# Side-chain replacements in an antibody Fv directed at a PadR family regulator

The target is a PadR family transcriptional regulator from Micrococcales, possibly a single domain of it. Its modelled binding site consists mainly of helices and loops, with one strand residue.

Target sequence: MSRIQAQQDAQLTRAVLPLLTLTLLADEESYGYQLIERLADLGLEVTTGLMYPLLSRLERDGMVSTRMVPSTSGPPRKYFALTEDGHTTRASVRQQWQIVATAVDLATEKENTPHA

Starting Fv: VH: EVQLLESGGGLVQPGGSLRLSCAASGFTLIDFLMSWVRQAPGKGLEWVSSIEPELGNTYYADSVKGRFTISRDNSKNTLYLQMNSLRAEDTAVYYCARRPTLSEDPEYRDAVWGQGTTVTVSS VL: QAVLTQPASLSASPGASASLTCTLRSGFRVRTYSIYWYQQKPGSPPQYLLRYVSDSIKQQGSGVPSRFSGSKDASANAGILLISGLQSEDEADYYCMITHDSRYVFGGGTKLTVL

In silico complex, binder last:
Amino acid sequence: MSRIQAQQDAQLTRAVLPLLTLTLLADEESYGYQLIERLADLGLEVTTGLMYPLLSRLERDGMVSTRMVPSTSGPPRKYFALTEDGHTTRASVRQQWQIVATAVDLATEKENTPHA
Amino acid sequence: EVQLLESGGGLVQPGGSLRLSCAASGFTLIDFLMSWVRQAPGKGLEWVSSIEPELGNTYYADSVKGRFTISRDNSKNTLYLQMNSLRAEDTAVYYCARRPTLSEDPEYRDAVWGQGTTVTVSS
Amino acid sequence: QAVLTQPASLSASPGASASLTCTLRSGFRVRTYSIYWYQQKPGSPPQYLLRYVSDSIKQQGSGVPSRFSGSKDASANAGILLISGLQSEDEADYYCMITHDSRYVFGGGTKLTVL
Repeated sequence: MSRIQAQQDAQLTRAVLPLLTLTLLADEESYGYQLIERLADLGLEVTTGLMYPLLSRLERDGMVSTRMVPSTSGPPRKYFALTEDGHTTRASVRQQWQIVATAVDLATEKENTPHA
Repeated sequence: EVQLLESGGGLVQPGGSLRLSCAASGFTLIDFLMSWVRQAPGKGLEWVSSIEPELGNTYYADSVKGRFTISRDNSKNTLYLQMNSLRAEDTAVYYCARRPTLSEDPEYRDAVWGQGTTVTVSS
Repeated sequence: QAVLTQPASLSASPGASASLTCTLRSGFRVRTYSIYWYQQKPGSPPQYLLRYVSDSIKQQGSGVPSRFSGSKDASANAGILLISGLQSEDEADYYCMITHDSRYVFGGGTKLTVL
């Protein structure tokens, strides 16, 4: 984990990042650095060295497609969008995340519950 | 210990050119989103241009597109702004700035600004 | 219409609190943006104060006193910089900023006077 991500758990970040990326792309297609800024606005710092290999893997696995879009501010940018398989995978992984998140919440609630 | 130092400002006639430099010390420039921000006399802050870490994609304010070019030299740890076709409205103090992060590491946490370099465009 | 709107000026007494607002234009939801705050004194470059996303996701700039804090008012679609226990050295210009579409967007700034 780079010094930019020093307060974040590396394993937890790597575990949730694919779901977050697919979820952001389901809302709106994006280029790579735009996703980094969108994640930062959710409170998660992600380096280009972590994000771009993930995006390449998602493309290789058929979860996202790419297109080159002209840019008014410079050279064309590579935009990522979910494929049909990407939408299906996102929905499935989102459901599995909800199961995990609920389990964590329930376990934490018991930790804070008095034994009265 | 983390510092940014701008240079290259001066007086130039309309239509002229100028190159600003920003020397970075205490951190590796390629690891951060770096920006130029300017402030006209008596006015607020205006973002001018940014360059991404690593891949180096660039972004420009509409007011400077086609006239200004941001770049960096990683071997010198230095950011540049090439300004062409200068206009009176480009007169400002130009700051070099580093993006803040949510890191708890003090060397990576803060936005860092240089002292600025003044560009005056007048006939 | 400007993306970020700040009042041009604000006055408050020493020892009191000042609440500086940064209102986002309709179509921008304050909940989904980090709000960055900068202080600028005459003749000096801006200084990073803090970044606020939520009470659990926020960061104070190095050396910035804890009497500076951020919050959001969702009903007003605004970020807020609160300065408590005002001191004469807090007299300065204050800018908010967001990142949108890879661009930095600054508010017009608020001149805080401590009387």

Binder residues are marked HC (heavy chain) or LC (light chain), and numbering is sequential along each chain. All structures and binding outcomes described here come from computational prediction, not measurement. The starting Fv, which has no reliably predicted pose on the target, serves as the first lead.

## 1. HC D31Y and LC S102R

The HC D31Y, LC S102R variant is predicted to lose affinity relative to the starting Fv. An aromatic ring replaces an acid in CDR-H1, and a long cation replaces a small hydroxyl side chain in CDR-L3. Neither design has a dependable pose, so contacts cannot explain the loss.

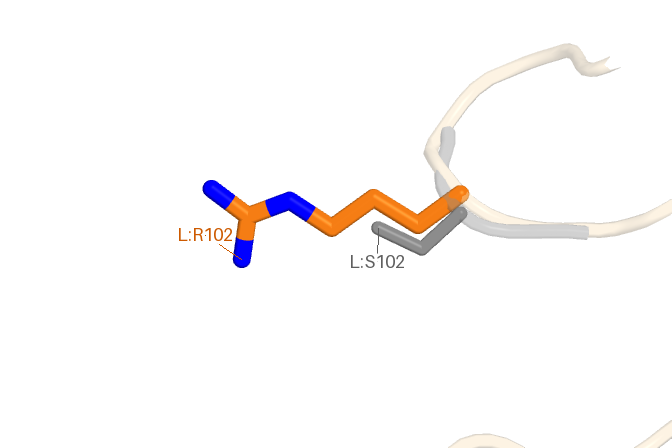
LC S102R, with the old binder laid onto the new pose, the old side chain gray and the new one orange; target residues, blue in close-ups, are too distant to be drawn. The close-ups each come from a single predicted structure, whose polar contacts are dashed; the text goes by what most predictions agree on, which may be fewer bonds.

## 2. HC R99H and HC Y108Q

Together, HC R99H and HC Y108Q are computed to be an affinity-reducing change. CDR-H3 gives up a full positive charge and a tyrosine ring, but the placement of the Fv remains too uncertain to assign a cause.

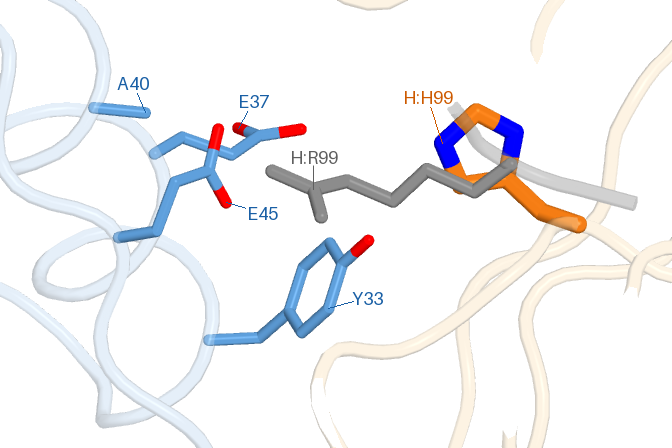
HC R99H with target Y33, E37, A40 and E45.

## 3. LC T32I

The binder bearing LC T32I is expected to engage the target less tightly than the current lead does. Isoleucine keeps the branched shape of this CDR-L1 threonine but lacks its hydroxyl. A polar group may be preferred here, although no trustworthy pose supports that inference.

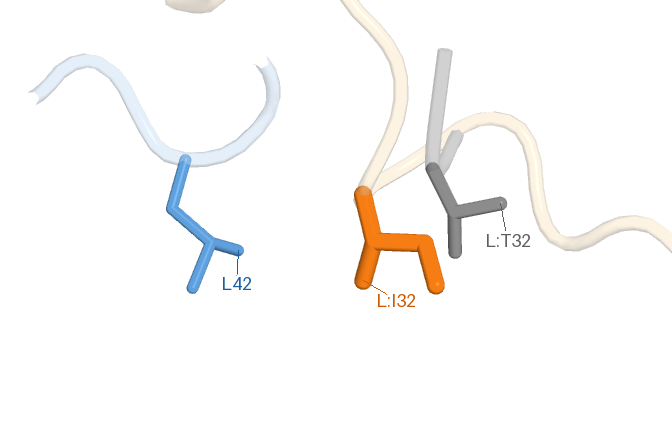
LC T32I with target L42.

## 4. HC L102T, HC D105W and HC E107Q

The variant combining HC L102T, HC D105W and HC E107Q loses predicted affinity. CDR-H3 sheds two negative charges, acquires a bulky indole and trades leucine for a smaller polar residue. The binding geometry is still unresolved, and the three effects cannot be separated.

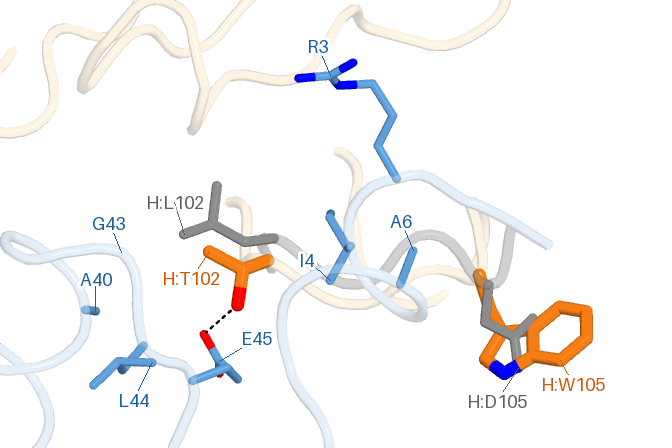
HC L102T and HC D105W with target R3, I4, A6, A40, G43, L44 and E45.

## 5. HC L33I, HC T101R and LC Y33W

In the model, HC L33I, HC T101R and LC Y33W amount to an affinity-reducing change. They shift an aliphatic branch in CDR-H1, add a cation to CDR-H3 and enlarge a ring in CDR-L1. No reliable contacts account for the result, and the starting Fv remains the current lead.

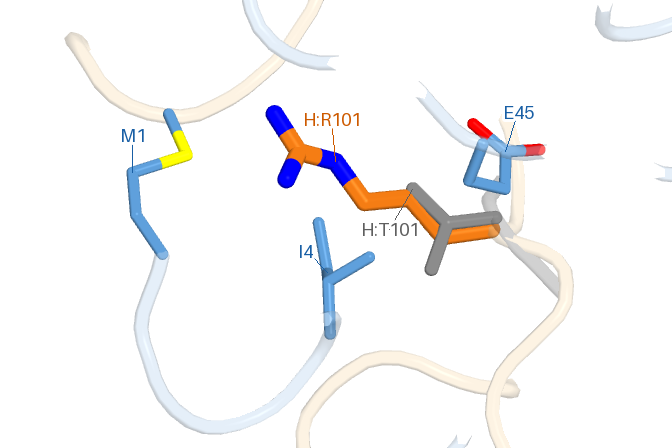
HC T101R with target M1, I4 and E45.

## 6. LC Y33R and LC I57V

With LC Y33R and LC I57V, the binder is predicted to engage the target more tightly than the current lead does. A credible pose now emerges. LC R33 in CDR-L1 only grazes target D41, while LC V57 in CDR-L2 rests against target G43.

Arginine may suit the nearby acid, and the smaller valine may fit closely against the backbone that glycine leaves exposed. Neither replacement is tested alone, and both are carried forward.

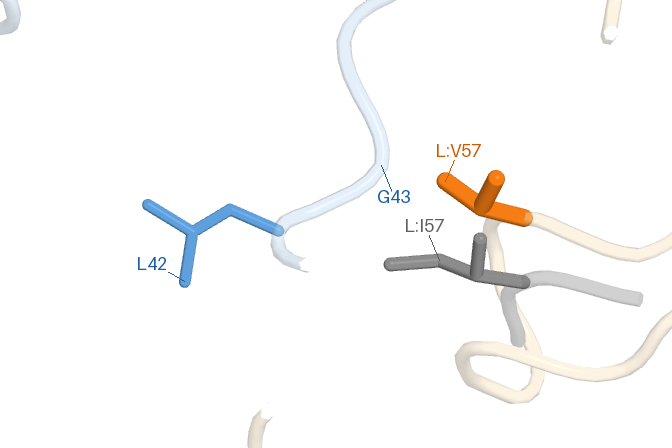
LC I57V with target L42 and G43.

## 7. HC E52D

The HC E52D variant suffers a large loss of predicted affinity. In the current lead, this CDR-H2 glutamate lies against target Y33; with aspartate, the Fv can no longer be placed reliably. The charge is unchanged and the side chain is one methylene shorter, which suggests that reach matters here. Glutamate is retained.

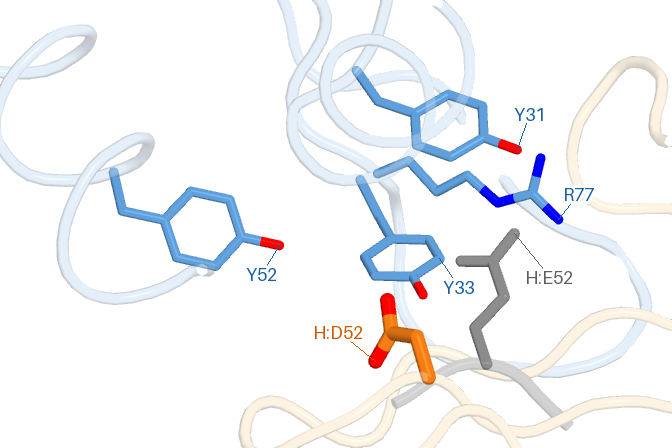
HC E52D with target Y31, Y33, Y52 and R77.

## 8. HC E104R and LC V57I

For the modelled complex, HC E104R with the reversion LC V57I is an affinity-reducing change. HC position 104 in CDR-H3 stays against target Q7 despite the charge reversal, and LC I57 touches target L42 as well as G43. Elsewhere, LC D101 gains a salt bridge with target R77, while the LC S102 backbone loses its hydrogen bond to target E37.

These mixed changes do not clearly explain the decline. Design 6 remains the current lead.

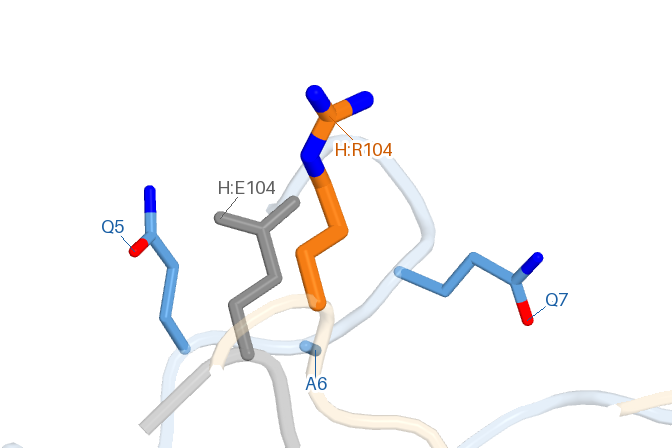
HC E104R with target Q5, A6 and Q7.

## 9. HC L33F

The binder bearing HC L33F is computed to hold the target more tightly than the current lead does. Both leucine and phenylalanine at this CDR-H1 position contact target Y33, but the flat aromatic ring plausibly matches the tyrosine better.

The effect extends to CDR-L3, where the backbones of LC D101 and LC S102 gain hydrogen bonds to target Y31, and LC S102 also settles against that residue. The replacement is kept.

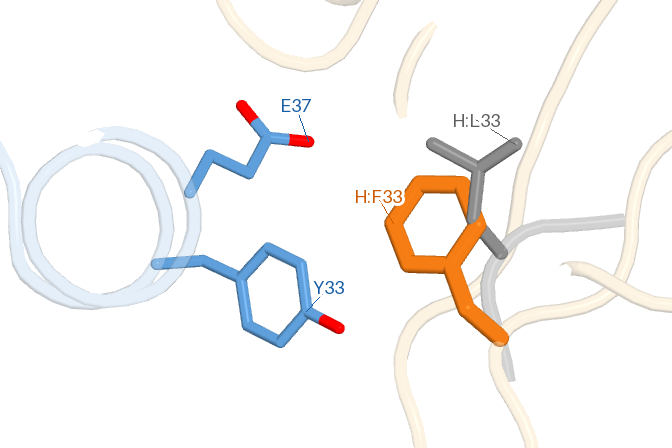
HC L33F with target Y33 and E37.

## 10. HC N57D, HC T101F and HC E104K

The HC N57D, HC T101F, HC E104K variant gains predicted affinity. HC position 57 in CDR-H2 stays peripheral, exchanging a faint contact with target Y52 for faint ones with target P75 and R77. In CDR-H3, HC F101 keeps the threonine's contact with target I4 and also reaches target E45. HC K104 remains against target Q7 and adds a backbone-to-backbone hydrogen bond with target Q5.

Elsewhere, HC R99 gains a salt bridge with target E45, the HC T58 backbone bonds to target R77, and HC Y108 moves from target R3 to I4. LC S34 and LC R51 lose hydrogen bonds to the target A40 backbone. A closer fit of CDR-H3 along the target's N-terminal loop may underlie the gain, though no single replacement can be credited. All three are carried forward.

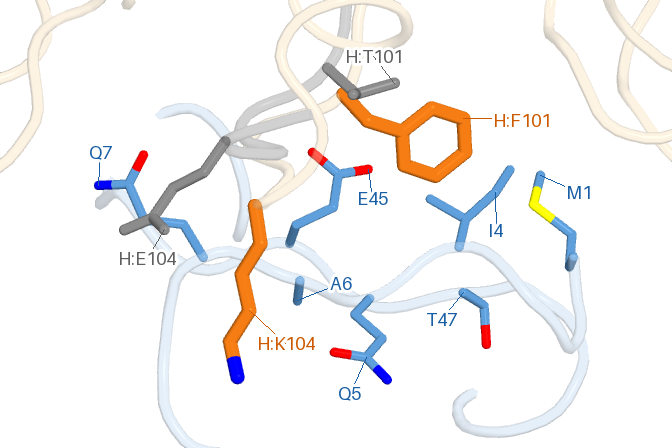
HC T101F and HC E104K with target M1, I4, Q5, A6, Q7, E45 and T47.

## 11. HC Y108E

HC Y108E is predicted to be a strongly affinity-reducing change. The CDR-H3 glutamate still meets target I4, but a carboxylate is probably a poor substitute for a ring beside this hydrophobic residue.

Although HC K65 gains contact with target S73, the HC T58 backbone loses its bond to target R77, HC Y59 leaves target Y31, and LC T32 leaves target L42, suggesting a wider shift. Tyrosine stays.

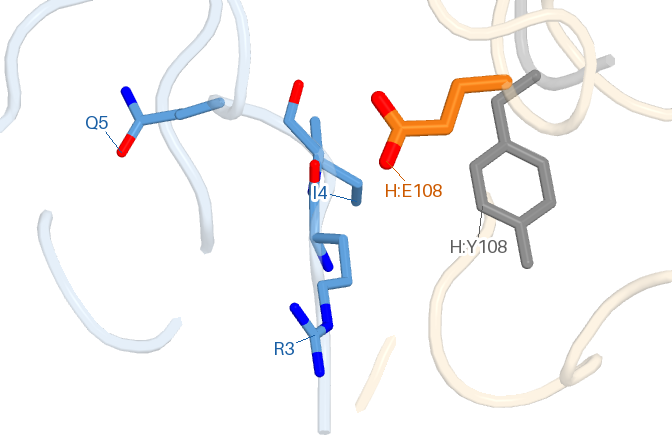
HC Y108E with target R3, I4 and Q5.

## 12. HC F101L, HC S103Q and LC S102F

The binder carrying HC F101L, HC S103Q and LC S102F is expected to engage the target far less tightly than the current lead does. Beforehand, HC F101 contacts target I4 and E45, HC S103 hydrogen-bonds to the target Q5 backbone, and LC S102 hydrogen-bonds to target Y31 and E37. Afterwards, no dependable pose remains.

Phenylalanine cannot reproduce serine's side-chain bonds, glutamine may be too long, and leucine offers less surface than the ring it replaces. Any of these could contribute, and none is adopted.

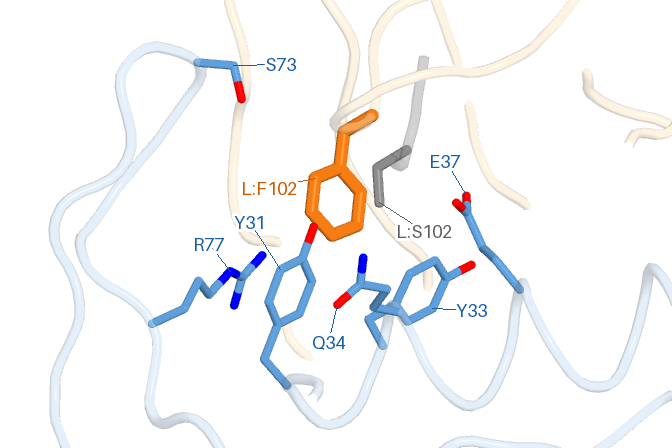
LC S102F with target Y31, Y33, Q34, E37, S73 and R77.

## 13. HC L55I and LC T32R

The HC L55I, LC T32R variant gains computed affinity over design 10. HC I55 in CDR-H2 lies against target Y52, as the leucine does. LC position 32 trades its contact with target L42 for a salt bridge with target D27, while coming close to the like charge of target R38. HC R99 loses its salt bridge with target E45.

The new ion pair may outweigh these costs, but its contribution is not isolated from that of the isoleucine. This design becomes the current lead.

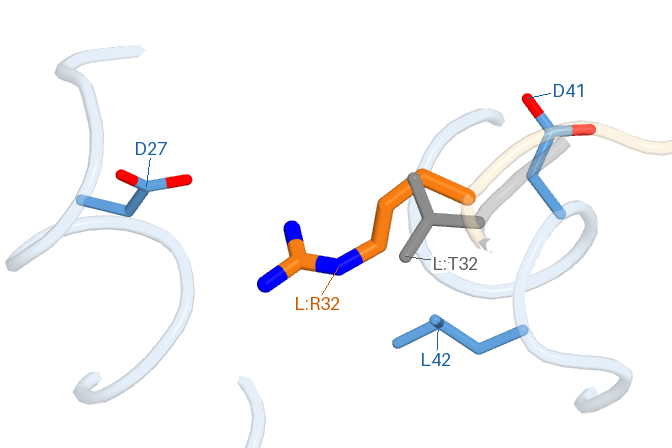
LC T32R with target D27, D41 and L42.

## 14. HC F33H and HC R99N

In the predicted complex, HC F33H with HC R99N is a sharply affinity-reducing change. Histidine still contacts target Y33, but with a smaller, more polar ring. The short, neutral asparagine forfeits the arginine's salt bridge with target E37 and finds no stable partner.

Hydrogen bonds from HC E52 to target Y52 and from the LC S102 backbone to target Y31 also disappear, while LC R51 regains its bond to the target A40 backbone. Either replacement could drive the loss, and neither is kept.

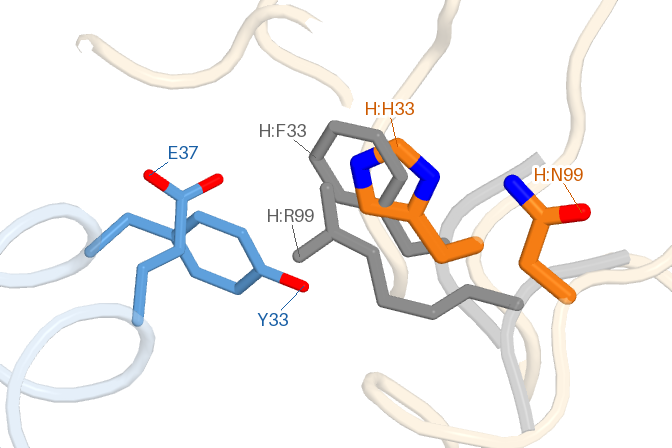
HC F33H and HC R99N with target Y33 and E37.

## Final design and target preferences

Design 13 is the best overall, with predicted binding far better than that of the starting Fv and an interface modelled with moderate confidence. It carries HC L33F, L55I, N57D, T101F and E104K, together with LC T32R, Y33R and I57V.

Final Fv: VH: EVQLLESGGGLVQPGGSLRLSCAASGFTLIDFFMSWVRQAPGKGLEWVSSIEPEIGDTYYADSVKGRFTISRDNSKNTLYLQMNSLRAEDTAVYYCARRPFLSKDPEYRDAVWGQGTTVTVSS VL: QAVLTQPASLSASPGASASLTCTLRSGFRVRRRSIYWYQQKPGSPPQYLLRYVSDSVKQQGSGVPSRFSGSKDASANAGILLISGLQSEDEADYYCMITHDSRYVFGGGTKLTVL

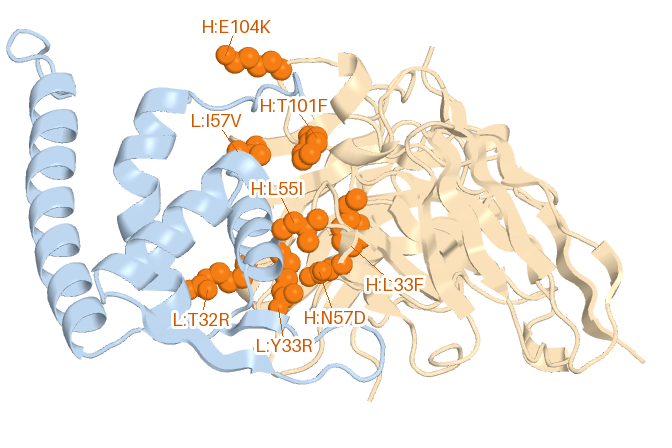
The final complex, with the target pale blue, the binder pale orange and side chains that differ from the start shown as orange spheres.

The predictions favor phenylalanine at HC 33 and the full reach of glutamate at HC 52, both against target Y33, along with tyrosine at HC 108 against target I4. These preferences rest on single replacements and are the clearest.

Combined replacements suggest arginines at HC 99 and LC 32 to pair with target E37 and D27, an aromatic ring at HC 101 beside target I4, and a compact valine at LC 57 against target G43. They also support small hydrogen-bonding serines at HC 103, facing the target Q5 backbone, and at LC 102, facing target Y31 and E37. The backbones of HC L102 and HC K104 further tie CDR-H3 to the target's N-terminal loop.

The predictions disfavor shortening HC E52 or placing an acid at HC 108. Less directly, they argue against removing the charge of HC R99 or putting bulky residues in place of HC S103 and LC S102.